Side-chain changes in an antibody Fv designed against a bacterial ABM domain

The target is an ABM domain-containing protein from bacteria, and the sequence used may be a single domain of it. The site spans a short helical stretch, nearby strands and adjoining loops, and it mixes aromatic and charged side chains.

Target sequence: MCRKERAVVIIRIFQVTIHSEYREDFERDFRTISVDTVQNHKGLISCHIAGPTQWNPDDYIMVTYWEDEDSLAAFAGENWNQAVIPPEMERYPRYFSVAHYKNDESNQQLP

Starting Fv: VH: EVQLQQSGAELVRAGSSVKMSCKASGYTFTKYDMNWVKQRPGQGLEWIGYILPDIGAAKYNEKFKGKTTLTVDKSSSTAYMQLRSLTSEDSAVYFCARILNISNPTGFAYWGQGTTLTVSS VL: DISMTQGTSSLSARLGDRVTISCRASQDIRNLLNWYQQKPDGTVSLLIYYASNLASGVPSRFSGSGSGTDYSLTISTLEQEDIATYFCQQGRNVPDTFGGGTKLEIK

In silico complex, binder last:
Amino acid sequence: MCRKERAVVIIRIFQVTIHSEYREDFERDFRTISVDTVQNHKGLISCHIAGPTQWNPDDYIMVTYWEDEDSLAAFAGENWNQAVIPPEMERYPRYFSVAHYKNDESNQQLP
Amino acid sequence: EVQLQQSGAELVRAGSSVKMSCKASGYTFTKYDMNWVKQRPGQGLEWIGYILPDIGAAKYNEKFKGKTTLTVDKSSSTAYMQLRSLTSEDSAVYFCARILNISNPTGFAYWGQGTTLTVSS
Amino acid sequence: DISMTQGTSSLSARLGDRVTISCRASQDIRNLLNWYQQKPDGTVSLLIYYASNLASGVPSRFSGSGSGTDYSLTISTLEQEDIATYFCQQGRNVPDTFGGGTKLEIK
């Protein structure tokens, strides 16, 4: 009987609160530069961005799904609990954070 | 090394205006907002606002909108604050301040030495 | 505006005491809470950012804790150089706001 080690999908949530004076420039760059920063990395399953509602007018998120911790670390570094902000976008944030979660095995995956 | 060097103390008459400066060095001036903070004698700290040096846009605490104007000169890496219609309530120490770094854009880690403004009647 | 309340304006303690300074926000600030030290000469320094992160060069006897609306700064073993006024500050919402300060004295 052969037992195989199973990879755990990691969900990474990046949240940013921007200087509203940059909103137009930020939204353009978030859709292009930020998405491009992750898009070609091996082990990325999906990338989803979202903007604010009336309750959080300057807040944006990027949610990424990664095949395993190693794939995420190849993107974000060995200490992958840190943000990866493109140099072109460093002036936009007033605040940002990242959080990481193991995907629950009961979920039906949306690749 | 990051340094914020502020202009010298000012003694001015009520009703006039004053403009003070904060010269930044040791970092790329246009990458960080420049914040201004007021401290009246024996009192706490009040955030006045910030300016975004790359585009010259400012955001103000509502309390200070008619009182203050923030500007920058990118070529000299210098931020300015102008106070108008001075009263005794404007007598205070004024600081410029910058956030810690791009990776941790919270908390004012770098402070100027302060500019003391005294408004006489 | 988010108001910041520090529970005491003045606090006396002996050298070597454990000292805790409280700060309450009028609404949830999601750990966007900073602590500053102002020495008697007027010099302001960042101590703690994001509620619990120690700023570079700050002695390990300083720590921050809390979440939501309630936050604390702790000095585990009070030293003479810690005589100062301590301010909390929220960075969650514009305008940034500071607590009224707590002046720490040696008795």

Residues are numbered sequentially along each chain, not by an antibody scheme. Binder residues are marked VH or VL, and unmarked residues belong to the target. In the starting design, CDR-H2 sits against H19, S20, E21 and Y22, CDR-H3 meets E90, R94 and F96, and VL reaches Y95 and D59. All structures here are computed models, and every binding outcome is a prediction drawn from them, not a measurement. Each variant is made from and compared with the current lead, initially the starting design.

The first variant carries VH I102L in CDR-H3, where the isoleucine rests against E90. It ranks far higher and becomes the current lead. Leucine still lies on E90, while VH Y50 and VH I55 gain packing against E21. Moving the side-chain branch away from the backbone may let the Fv settle more closely, although the local contact alone does not explain so large a gain.

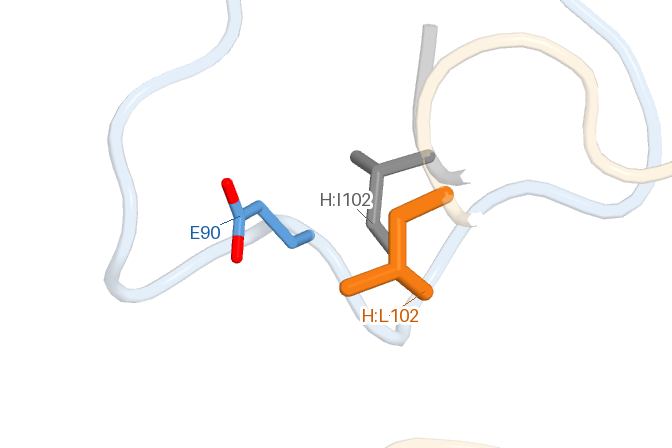
VH I102L beside E90, with the old side chain gray, the new one orange and target residues blue. Throughout, dashed lines are the polar contacts of just the one model drawn; the discussion ignores those that don't recur across predictions.

The next variant combines VH D54E, VH S103F and VL Y50P. The aspartate packs against and hydrogen-bonds to Y22 and forms a salt bridge with R91, the serine grazes F96, and the tyrosine lies on Y95. The combination ranks far lower, and no reliable complex emerges. A longer acid could misalign the polar contacts and proline could distort CDR-L2, but the effects cannot be separated.

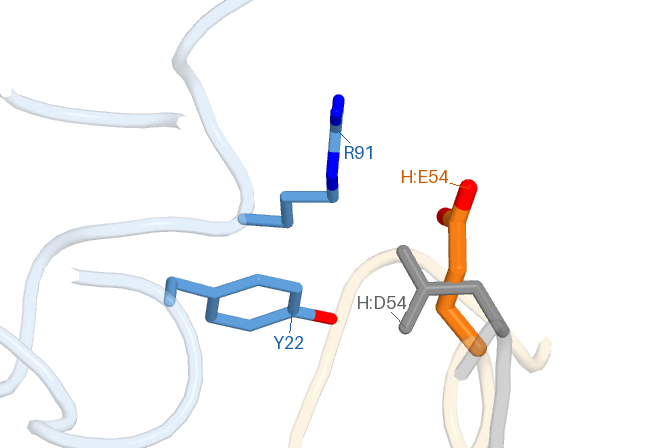
VH D54E with Y22 and R91.

VH Y50Q, VH I55H and VL R92L are tried together. The tyrosine packs against and hydrogen-bonds to H19 and E21, the isoleucine covers E21 and Y22, and the arginine only skirts T17, D59 and R94. This variant ranks far lower and cannot be placed on the target with confidence. Disrupted CDR-H2 packing is a plausible cause, though no single change is isolated.

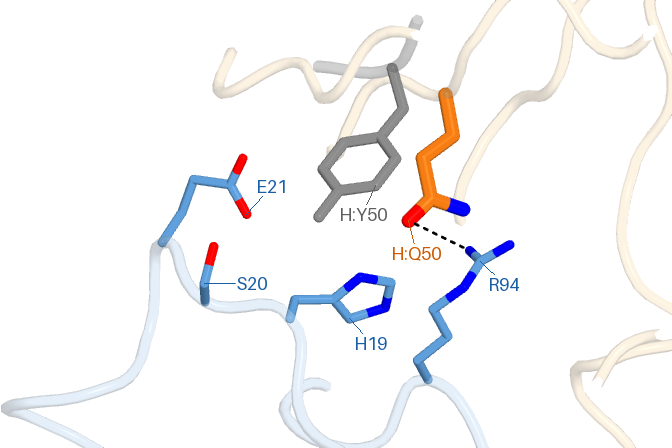
VH Y50Q with H19, S20, E21 and R94.

VL Y50F removes the hydroxyl from the CDR-L2 tyrosine that rests on Y95. The ranking is essentially unchanged, so the lead keeps tyrosine. Phenylalanine makes only marginal contact with Y95, which suggests that neither the hydroxyl nor close packing here contributes much.

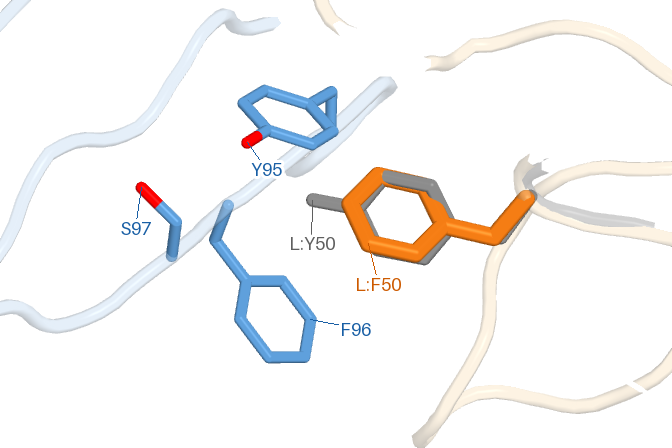
VL Y50F with Y95, F96 and S97.

On the other chain, VH Y50E replaces the CDR-H2 tyrosine that engages H19 and E21 through packing and hydrogen bonds. It ranks far lower, with no dependable pose. Glutamate lacks the ring that covers H19 and would bring a negative charge close to E21, and either could account for the loss.

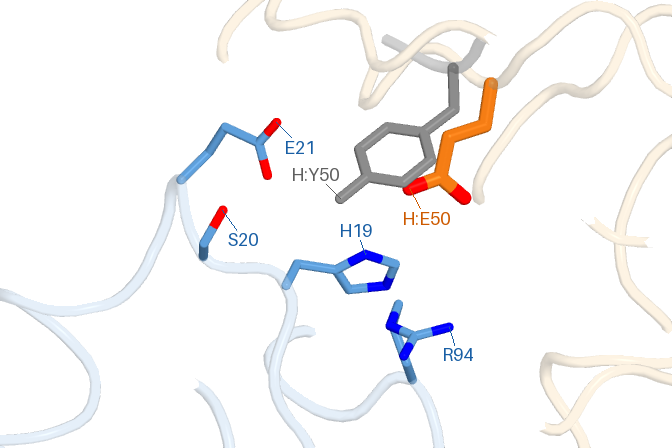
VH Y50E with H19, S20, E21 and R94.

VH K59Y changes a CDR-H2 lysine that hydrogen-bonds to S20 and lies along E21, forming a salt bridge with it. The variant ranks lower. Tyrosine merely brushes E21 and makes neither polar contact, so a flexible, positive side chain appears better suited to this acidic spot.

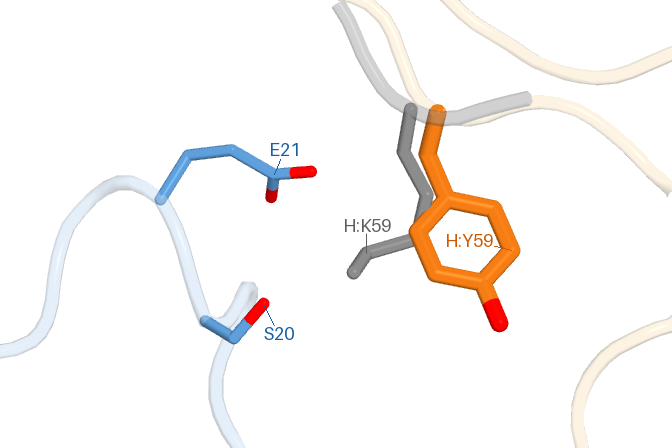
VH K59Y with S20 and E21.

Another variant joins VH S103G, VL L32N and VL V94Y. The serine lightly touches F96, the leucine rests on Y95 and the valine on R94. Together they rank far lower. Tyrosine keeps the R94 contact, but asparagine has no stable partner and glycine only skims P93 through F96. VH N104 takes over F96 packing from VH P105, VL G91 gains a backbone hydrogen bond to R94, and VH D33 leaves H19. A shifted CDR-H3 and lost Y95 packing may both contribute.

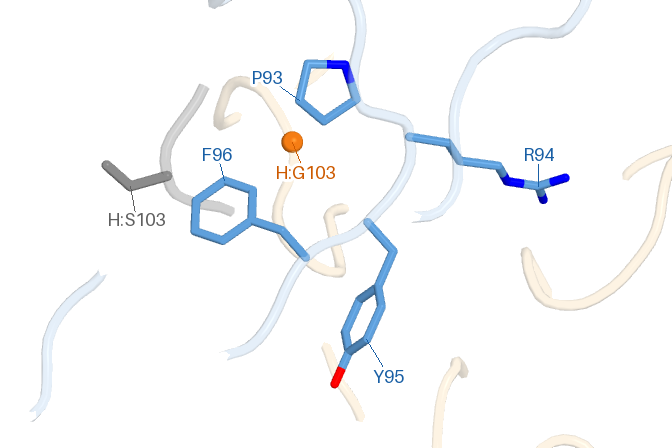
VH S103G with P93, R94, Y95 and F96, the old binder overlaid on the new pose.

VH D54L, VH A57D and VL Y50S alter the aspartate that links Y22 and R91, the alanine against E21 and the tyrosine on Y95. The result ranks far lower and yields no trustworthy pose. Charge offers a possible explanation, since the set removes an acid beside R91 and adds one beside E21, but the individual contributions are unknown.

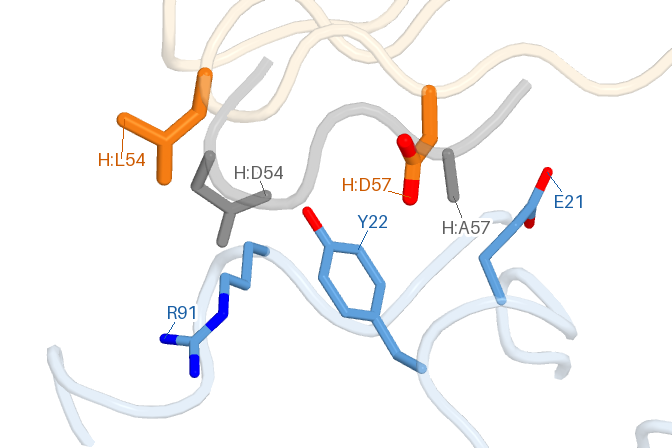
VH D54L and VH A57D with E21, Y22 and R91.

VH S103G is then made alone, at the CDR-H3 serine that grazes F96. It ranks far lower. Glycine just reaches P93, R94 and F96, while VH N104 packs against Y95 and F96 and hydrogen-bonds to the F96 backbone. Again VH P105 loses F96 and VH D33 loses H19. Because the serine has so little contact, the likely cause is the backbone freedom of glycine, which lets the loop rearrange.

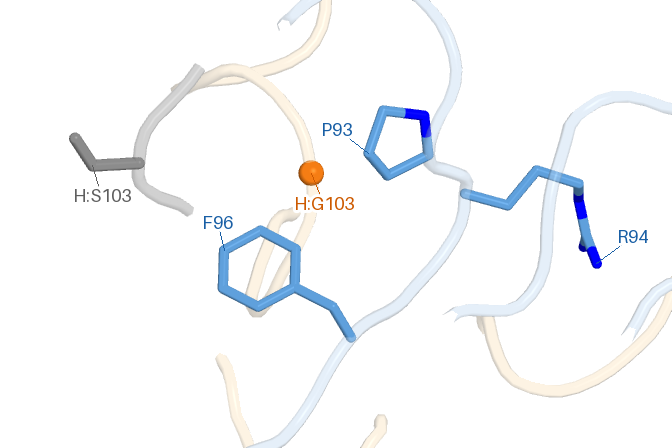
VH S103G with P93, R94 and F96, the old binder overlaid on the new pose.

VL L32V shortens the CDR-L1 leucine that lies against Y95. This variant ranks higher and becomes the current lead, retaining VH I102L. Valine keeps the contact, VL R30 and VL R92 now pack against Y95 too, and VL R92 hydrogen-bonds to T17, although the salt bridge from VH K31 to E90 is lost. The smaller hydrophobic side chain probably gives its neighbors room to close around the ring.

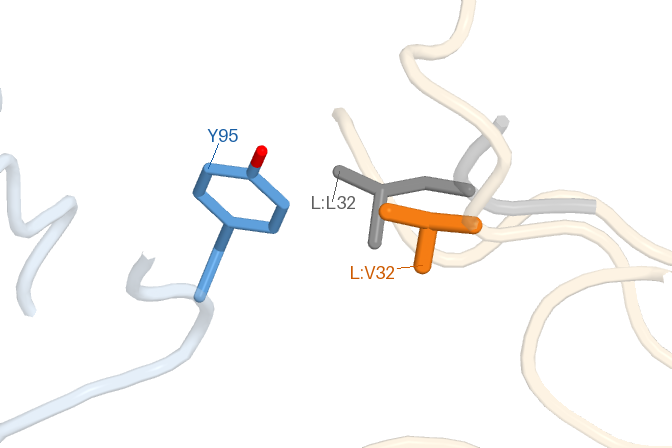
VL L32V with Y95.

Next come VH Y50W, VL R92H and the reversion VL V32L. The tyrosine engages H19 and E21, and the valine rests on Y95. The arginine contacts Y95 as well, with a hydrogen bond to T17, a backbone hydrogen bond to R94 and a salt bridge to D59. The ranking is far lower. Tryptophan covers H19, E21 and R94 but hydrogen-bonds only to E21, histidine scarcely reaches R94 and Y95, and leucine stays on Y95. VH K31 regains E90, while VH I55 loses its E21 packing, VH K59 its salt bridge and VL R30 its Y95 packing. Losses on both chains probably add up.

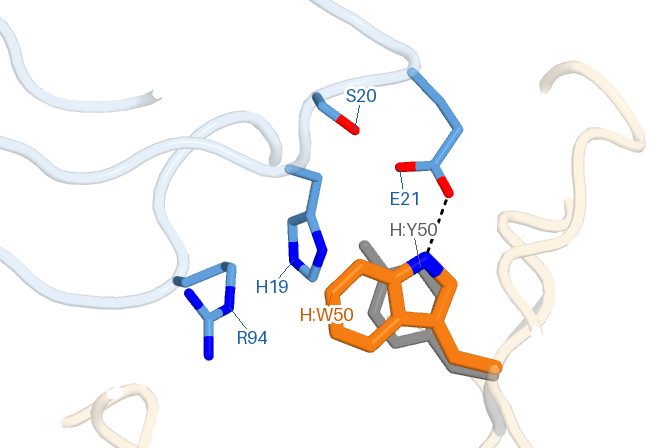
VH Y50W with H19, S20, E21 and R94.

VH S103Q lengthens the serine that sits at the edge of F96. It ranks about level with the current lead and is not kept. Glutamine only brushes E90 and F96, consistent with a position that matters more for loop shape than for direct contact.

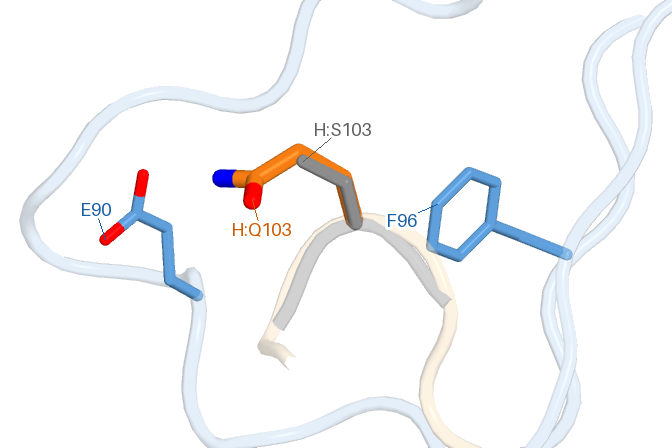
VH S103Q with E90 and F96.

VH L52R, VH A57V and VL V32I change the leucine nestled against H19, E21 and Y22, the alanine on E21 and the valine on Y95. This set ranks far lower, and its placement on the target is uncertain. Every change adds bulk at a packed position, so crowding is plausible, but none can be singled out.

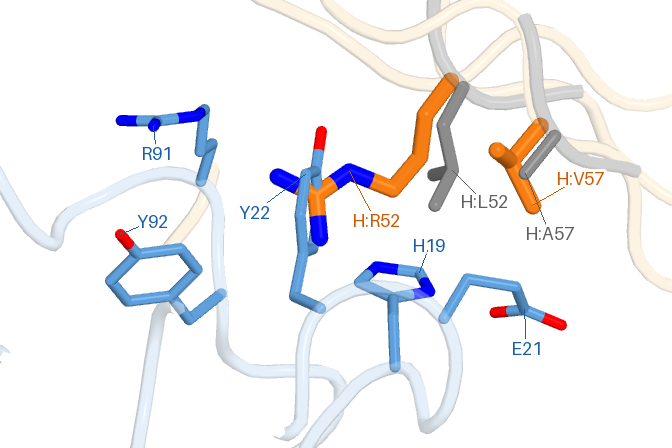
VH L52R and VH A57V with H19, E21, Y22, R91 and Y92, the variant overlaid on the earlier pose.

VH P105E replaces the CDR-H3 proline that lies across R94 and F96. The variant ranks far lower. Glutamate finds no lasting contact, even with the positive R94. VH N104 moves onto Y95 and the F96 backbone and VH K31 pairs with E90, but VH D33 and VH L52 lose H19 and VL R30 loses its Y95 packing. Proline likely supplies both a nonpolar surface and a restraint on the loop.

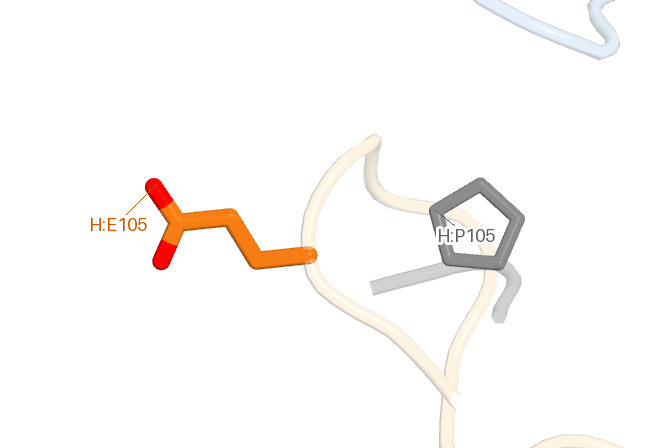
VH P105E, the old binder overlaid on the new pose, with no target residue near enough to draw.

VL R30G removes a CDR-L1 side chain that packs against and hydrogen-bonds to Y95. The ranking hardly moves, and the lead stays as it is. Glycine retains only a faint contact with Y95, so the arginine's interactions seem dispensable.

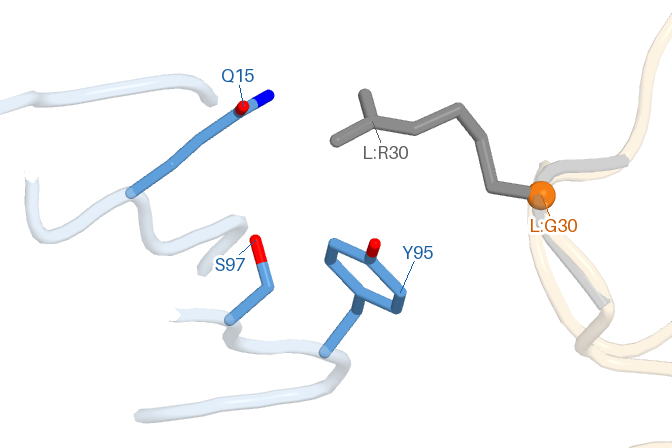
VL R30G with Q15, Y95 and S97.

VH S103G is tried on the lead that now carries VL V32, where the serine still just touches F96. Once more it ranks far lower. Glycine skims E90, P93 and F96, VH P105 loses both R94 and F96, and VL R30 no longer packs against Y95. The recurring loss of proline packing supports the idea that glycine unsettles CDR-H3.

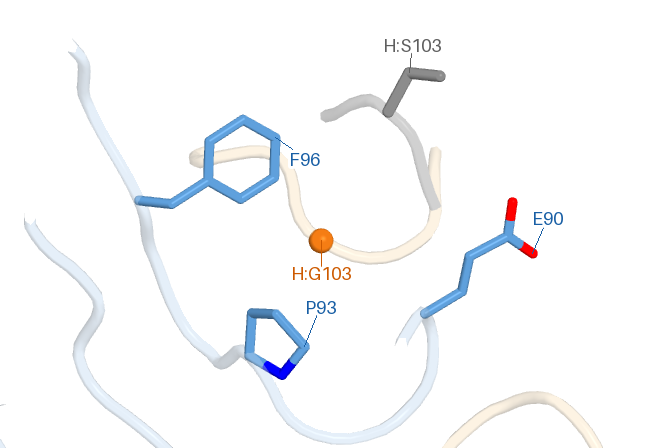
VH S103G with E90, P93 and F96, the old binder overlaid on the new pose.

VH L52S puts a small polar residue in place of the CDR-H2 leucine that contacts H19, E21 and Y22. It ranks far lower, and no convincing complex is predicted. Serine is probably too short and too polar to fill the space against these residues.

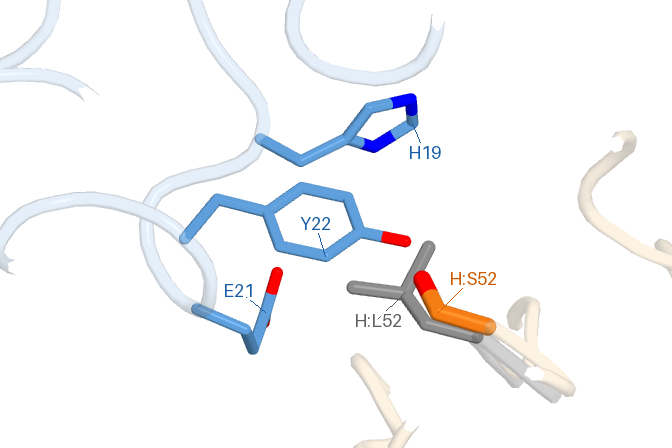
VH L52S with H19, E21 and Y22, the variant overlaid on the earlier pose.

VL R30N, VL N93Y and VL V94L are combined. The arginine packs against and hydrogen-bonds to Y95, while in CDR-L3 the asparagine grazes R94 and the valine rests on it. The variant ranks higher and becomes the current lead. VL N30 only brushes Y95, VL Y93 has no persistent contact, and VL L94 packs against R94. Leucine may fit the aliphatic stem of R94 better, but the contacts do not clearly explain the gain or assign it to one change.

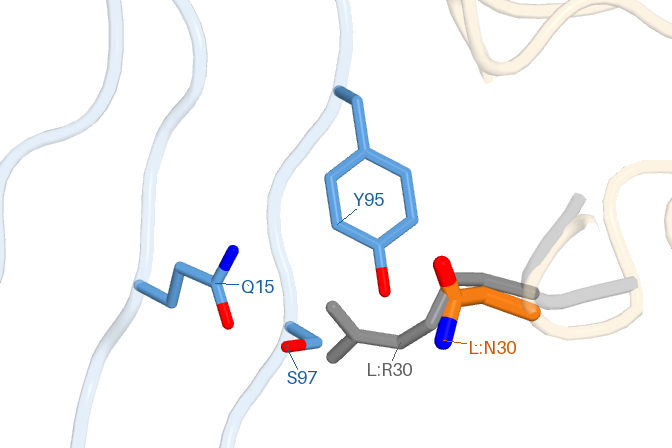
VL R30N with Q15, Y95 and S97.

This lead is the best design overall and ranks far higher than the start, with a confidently predicted interface. It carries VH I102L, VL R30N, VL L32V, VL N93Y and VL V94L.

Final Fv: VH: EVQLQQSGAELVRAGSSVKMSCKASGYTFTKYDMNWVKQRPGQGLEWIGYILPDIGAAKYNEKFKGKTTLTVDKSSSTAYMQLRSLTSEDSAVYFCARILNLSNPTGFAYWGQGTTLTVSS VL: DISMTQGTSSLSARLGDRVTISCRASQDINNVLNWYQQKPDGTVSLLIYYASNLASGVPSRFSGSGSGTDYSLTISTLEQEDIATYFCQQGRYLPDTFGGGTKLEIK

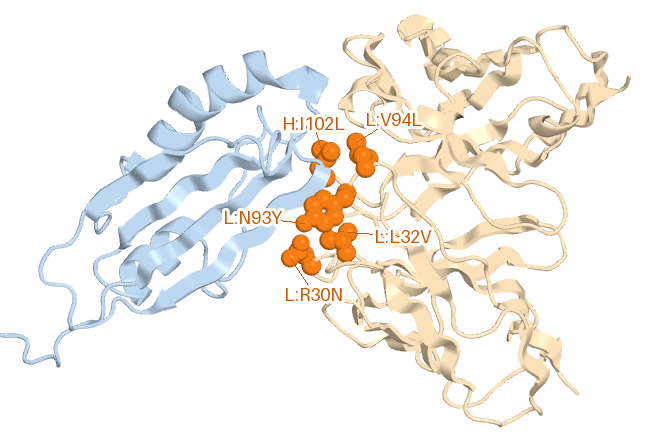
The final complex, with the target pale blue, the binder pale orange and side chains that differ from the start as orange spheres.

The predictions favor a binder whose CDR-H2 closely matches the stretch from H19 to Y22. That means a hydrogen-bonding tyrosine at VH 50, a hydrophobic leucine at VH 52 and a positive lysine at VH 59 to pair with E21. They disfavor glutamate at VH 50, serine at VH 52 and tyrosine at VH 59. VH D54, which links Y22 and R91, and the nonpolar VH I55 and VH A57 also look worth keeping, though they are changed only in combinations.

Across the rest of the site, the predictions favor leucine at VH 102 against E90, proline at VH 105 against R94 and F96, and a compact valine at VL 32 against Y95. The best design also sets VH T106 on Y95, VL R92 on T17 and Y95, and VL L94 on R94. There is latitude at VL 30, and phenylalanine at VL 50 and glutamine at VH 103 are tolerated. Changes likely to loosen CDR-H3, namely glycine at VH 103 and glutamate at VH 105, are predicted to weaken binding sharply and are best avoided.